# Reshaping a minibinder against an HPr domain

The target was an HPr domain-containing protein from Gammaproteobacteria.

Target sequence: MLERDLQITHPLGLHAQASAKVVQTLTPFACQAFLMAKGREVNAKSIMGVMLLAAGPGTTVRARIDGDDEELAMAALVALFEKGF

Starting minibinder: DNNLFDFEKASPKELKKIFKKLVREALKFSKENPKEFTEKDAKKVIKLLEKDFKKEMKKIAAKQ

Predicted starting complex, target first:
């Protein structure tokens, strides 16, 4: 199990397209993945969940990834956040 | 202190309202940010929303 704090740097926050990219990045991995912000935790493979998180710009999102491929999944997610989606 | 959002607590009507709201948000975002989020991008997001909505509706039906 891995946990990381990730920063939302995009000026529009975790908007609809960013949410889709998060889901699409994580879906190929077998691990379980969750995002937490604003006192909510959502399944990071559910676009409805990720969009409902509604994390704005400057928000720190905590990722929790657990499974055999957790390191590769976390690395992909970190790269996505770092490039601003 | 995890507050996992649980679609299983939503009725079929509530889940449908959430789905329709998120579709409207994607379309609004496309209109407001055409450089960042094209109509083609919005259609991709809507297809993902439909797939996820059907998946969650099946979970509710399986639980009765």

All structures and binding outcomes here were computed, and none was tested by experiment.

## Helix 2 and the target's S46 to M48

The first candidate carried the binder mutation D52E. If this change was made, the binder was predicted to bind the target about equally well. In helix 2, D52 had hydrogen-bonded to target S46 and to the backbone of target I47 and M48. These backbone groups begin a helix, where exposed amides suit a negative charge. The longer glutamate kept those bonds, although binder F53 and E56 lost contact with target M48. The starting design remained the running best.

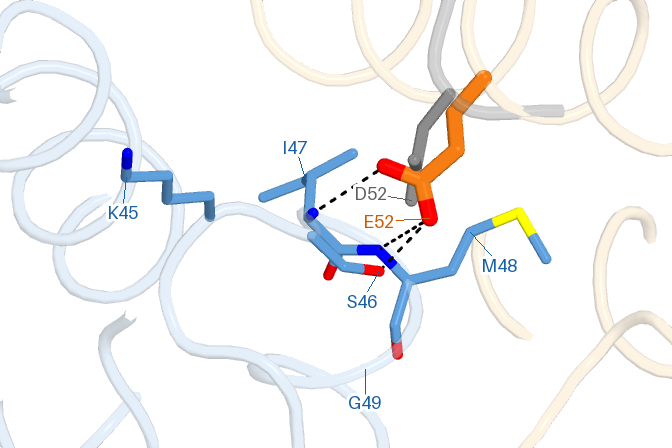
D52E near target K45 to G49, with the old side chain in gray, the new one in orange and target residues in blue. Only one of the repeated predictions is pictured each time, with dashes for its possible hydrogen bonds; the text counts only contacts that most of the models share.

The next candidate combined L4M, N33R, D52N and F53L. I'd call this set a heavy loser for predicted binding. Binder L4 had rested against target E41, binder N33 had grazed target L12, and binder F53 had met target M48, but the mutant could not be placed reliably. Removing the charge of D52 may have hurt, though no single mutation could be blamed.

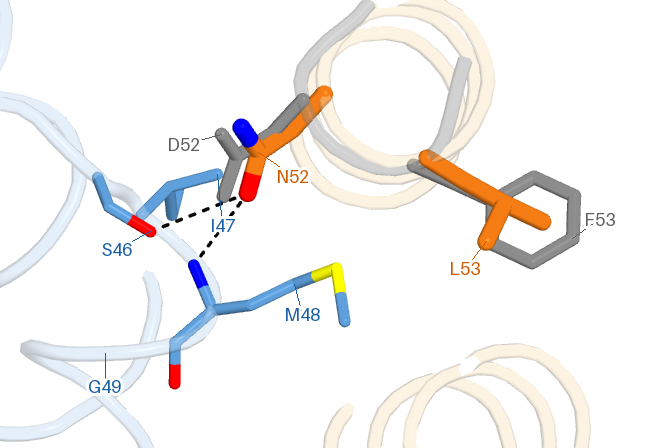
D52N and F53L beside target S46, I47, M48 and G49.

## Helix 1 and the target's L12 to Q17

F29L was tried alone in helix 1. According to the prediction, it made the binder better at holding the target. The phenylalanine had touched target L12 and H15, whereas leucine sat against target H15 and A16, and binder F37 gave up its own contact with that alanine. A smaller aliphatic side chain probably fitted this spot more comfortably than a ring. This candidate became the running best.

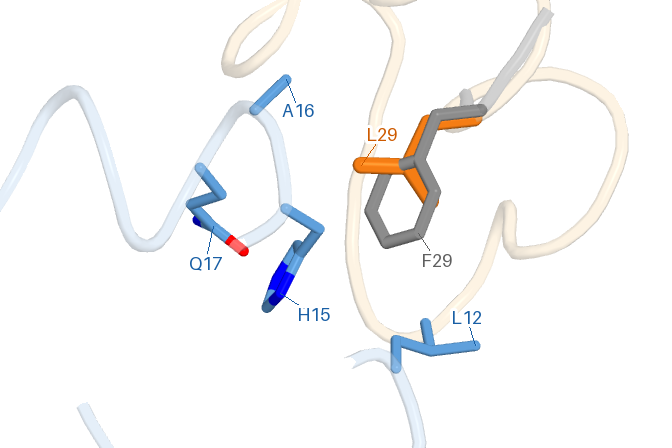
F29L among target L12, H15, A16 and Q17.

## The binder's loops and the target's strand edge

F5I, N33H, F37M and L48M came next. With these mutations made, the binder was expected to bind better. Binder F5 had leaned only on target L52 in the running best, while I5 also met target R40 and V42 and formed a backbone hydrogen bond with target E41. Binder H33 settled against target L12, and binder M37 reached target A16 as well as Q17. The binder's new M48 added target V23 to its existing neighbors A20, Q24 and I47, although binder V45 slipped off target A16.

Flexible methionines may have followed the surface more closely, and isoleucine suits an extended backbone, but the credit belonged to the group. All four were carried forward.

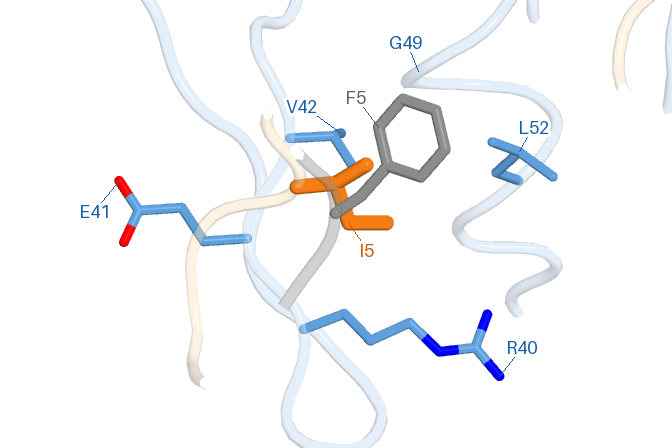
F5I with target R40, E41, V42, G49 and L52.

Another candidate brought N3L, L22S and D41G. I'd call it neutral for modelled binding. Binder L3 kept a backbone hydrogen bond to target E41 and added one to target G39. Binder S22 held on to target M51 but let go of target M48 and L52, and binder G41 scarcely reached target Q17. Binder I18 and F19 now touched target M48, perhaps compensating for the shortened side chains. The running best stood.

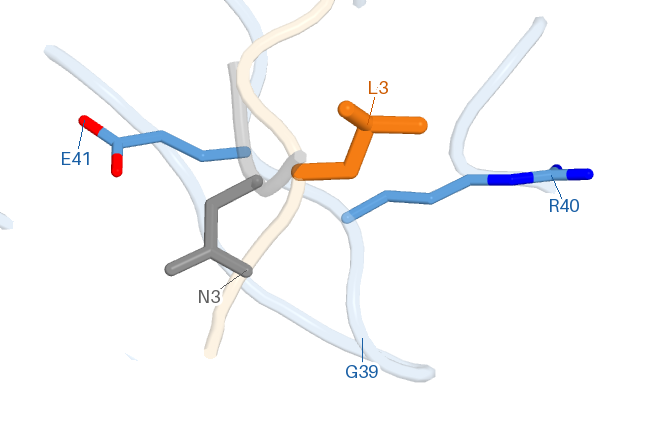
N3L alongside target G39, R40 and E41.

N3L was then tested by itself. According to the prediction, it left the binder no better or worse at holding the target. The backbone bond to target G39 appeared again, and binder N2 met target M36 and G39. Backbone pairing does not require a leucine side chain, which may explain why nothing was gained. N3L was not kept.

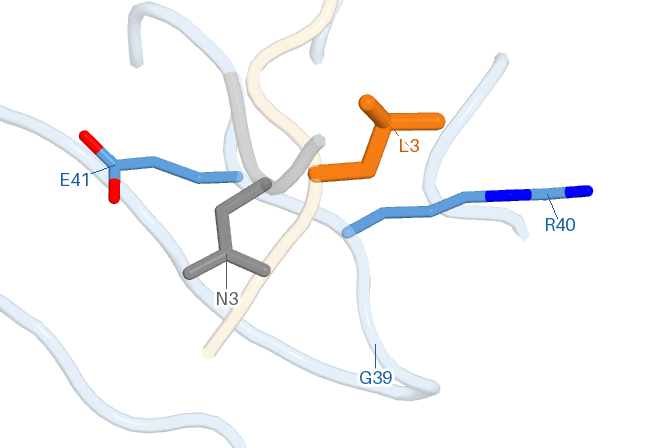
N3L as a single mutation, next to target G39, R40 and E41.

## Around the target's helices

The following candidate carried L4H, F7T, H33F and D52V. If these were made together, the binder was predicted to bind far worse. No dependable bound arrangement emerged. Binder L4 had touched target F34 and E41, binder F7 had covered target M48, G49 and L52, and binder H33 had met target L12. Threonine offers less nonpolar surface than phenylalanine, and valine cannot make aspartate's side-chain hydrogen bonds, so both were plausible but unproven causes.

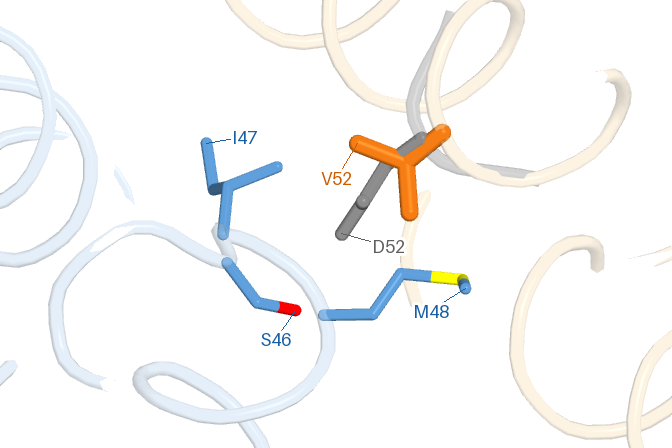
D52V laid onto the earlier design's pose, near target S46, I47 and M48.

E36V, V45T and D52E were tried together. I'd call this trio a winner for predicted binding. Binder V36 gave up glutamate's hydrogen bonds to target H10 and H15 but stayed against both, and against target L12. Binder T45 rested on target A20 and I47, which valine had only brushed, and binder D41 gained a hydrogen bond to target Q17. Binder E52 preserved the aspartate's bonds.

D52E alone had been neutral in the starting design, so the gain may have come from the other two mutations or from the combination. This candidate became the running best.

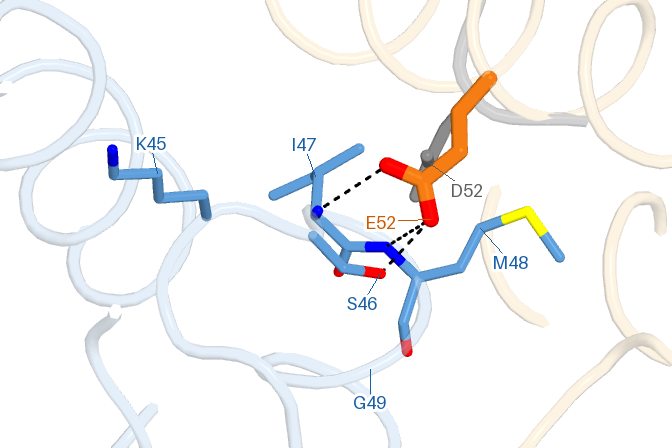
D52E facing target K45, S46, I47, M48 and G49.

Next, L29F, M37F, M48L and E52D restored four of the binder's starting residues. According to the prediction, they made it far worse at holding the target. Binder F29 traded target A16 for L12, binder F37 also lost target A16, and binder L48 no longer reached target V23. Binder D52 kept the usual hydrogen bonds. That pattern suggested a poorer fit along the target helix running from A16 to Q24, though no mutation was isolated. The candidate was dropped.

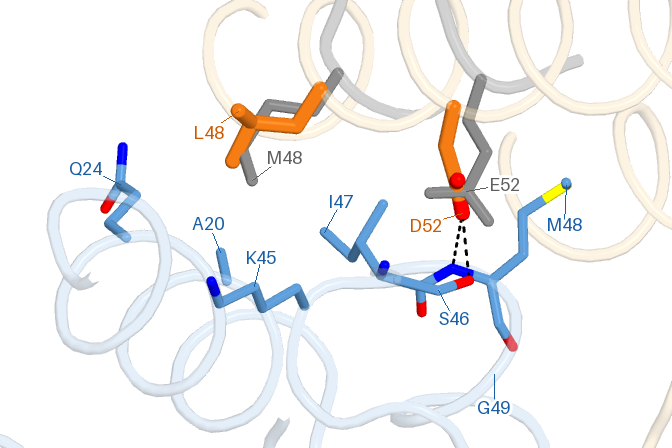
Binder E52D and M48L, with target A20, Q24 and K45 to G49.

## The rim around the target's L52 and F34

K21Y placed an aromatic ring in helix 1. With this mutation, the binder was expected to bind about as well as before. The lysine had only skimmed target L52, and the tyrosine found no lasting contact, so the ring apparently had nothing to lie against. It was not adopted.

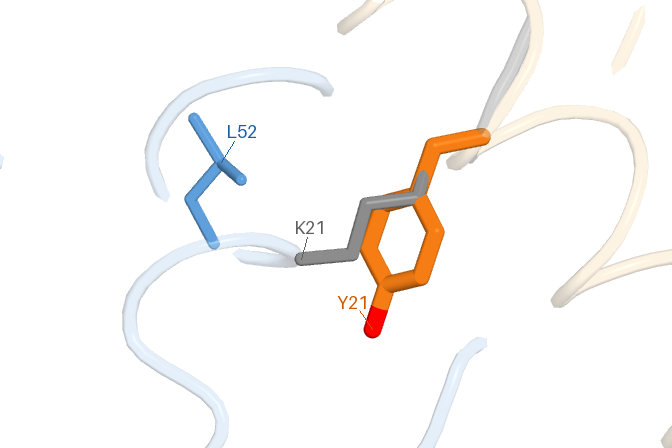
K21Y with target L52.

L4V shortened a side chain in the binder's N-terminal loop. I'd call it neutral for computed binding. Valine stayed against target E41 but lost target F34, while binder I18 picked up target M48. The F34 contact therefore seemed dispensable, or easily offset. The running best kept L4.

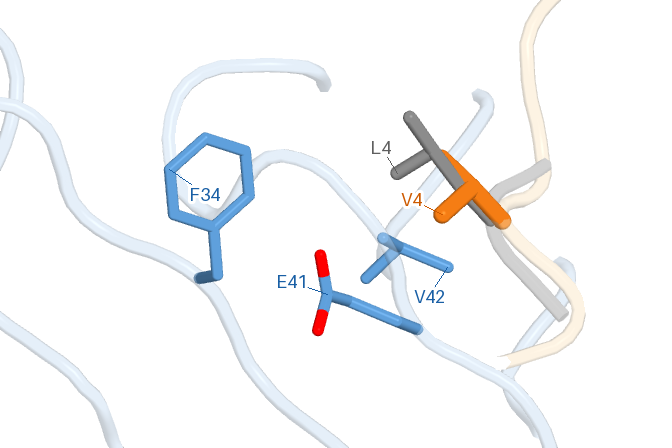
L4V beside target F34, E41 and V42.

F7P, E25M and E56T formed the next candidate. According to the prediction, they made the binder neither better nor worse at holding the target. Binder P7 retained target M48 but lost target G49 and L52, and binder L4 came away from target F34. Binder M25 lay against target M51, which glutamate had hardly reached, while binder position 56 had no steady contact either way. The new nonpolar contact may have balanced the losses. None was carried forward.

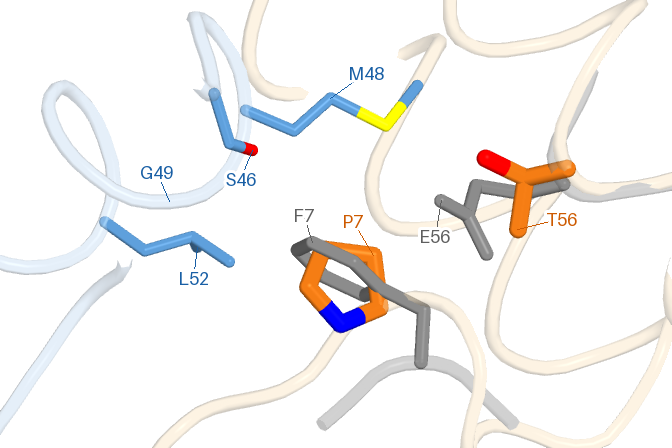
F7P and E56T near target S46, M48, G49 and L52.

## The faces of helix 1

K16R exchanged one positive side chain for another. If this swap was made, the binder was predicted to bind equally well. Neither residue engaged the target steadily, which probably explained the tie, and the running best was unchanged.

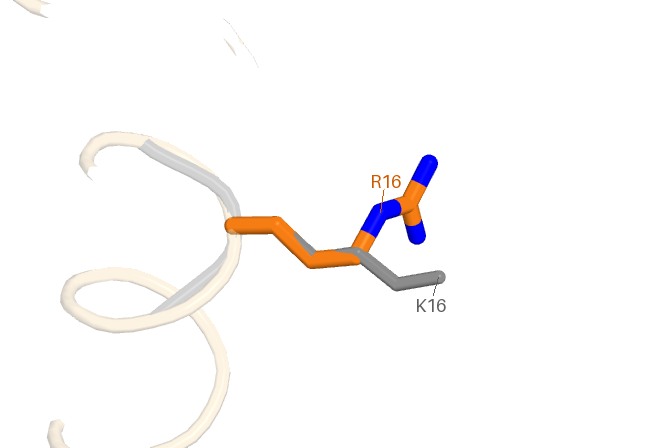
K16R, with no target residue close enough to be drawn.

N3V, I18R, L29Y and E52N were then combined. I'd call them a loser for predicted binding, by a wide margin. The modelled complex was too uncertain to show new contacts. Arginine put a charge where binder I18 had touched target L52, tyrosine returned a ring to the spot by target H15 and A16, and asparagine removed the charge facing target S46 to M48. Binder N3 had bonded through its backbone to target G39 and E41. Any of these changes could have contributed, and all were discarded.

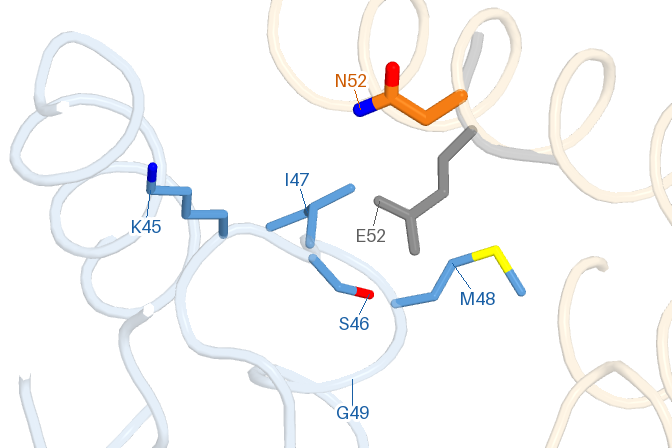
E52N laid onto the earlier design's pose, with target K45 to G49.

## The N-terminal loop and the interface margins

N2L altered a residue near the binder's tip. According to the prediction, its hold on the target stayed about the same. The asparagine had touched target M36, G39 and R40, and leucine kept M36 and G39. Extra hydrophobicity seemed to offer little at this edge, so N2 stayed.

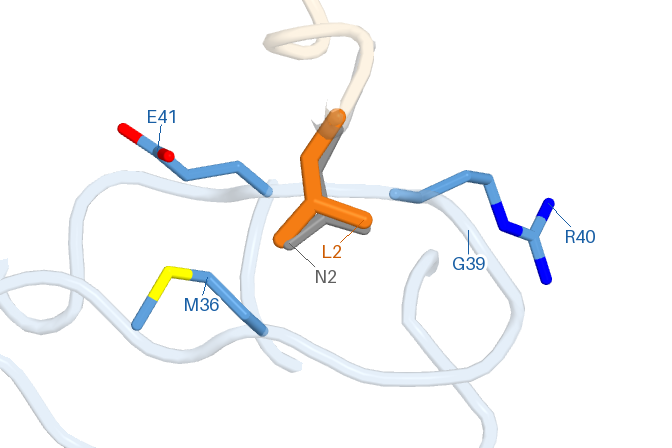
N2L near target M36, G39, R40 and E41.

L4V was tried again, with A26V and F53Y. If all three were made, the binder was expected to bind about equally well. Binder V4 again lost target F34. Binder V26 met target M51, whereas alanine had only grazed target A16, and binder position 53 remained at the fringe of target M48. Small gains and losses may have cancelled, and the running best stood.

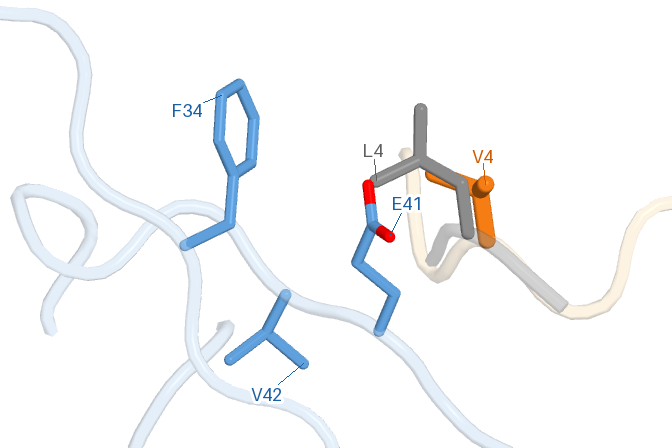
L4V with target F34, E41 and V42.

## The whole interface

The overall best design carried F5I, F29L, N33H, E36V, F37M, V45T, L48M and D52E. It was predicted to bind far better than the starting design, with a confidently modelled interface.

Final minibinder: DNNLIDFEKASPKELKKIFKKLVREALKLSKEHPKVMTEKDAKKTIKMLEKEFKKEMKKIAAKQ

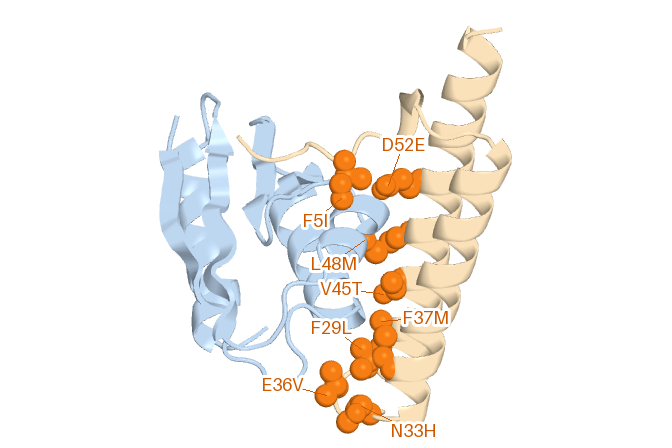
The final complex, with the target in pale blue, the binder in pale orange and side chains that differ from the start as orange spheres.

The predictions favored an acidic residue at binder position 52, bonding to target S46 and the backbone of target I47 and M48. Nearby, nonpolar binder residues I5, F7, L15, I18, L22 and L49 covered the patch formed by target I47, M48, M51 and L52, although positions 7 and 22 tolerated smaller residues in combination with other mutations.

Along target H10 to Q24, the predictions favored leucine at binder position 29, the only gain traced to a single mutation. Binder methionines at 37 and 48, along with H33, V36 and T45, were supported as members of groups, and binder D41 supplied a hydrogen bond to target Q17. The N-terminal loop paired its backbone with target G39 and E41 and accepted alternative side chains at positions 2 to 4.

The predictions argued against phenylalanine at binder position 29 and, less directly, against tyrosine there, arginine at 18 or an uncharged residue at 52. Every candidate lacking the acid at 52 was predicted to bind far worse, though each also carried other mutations.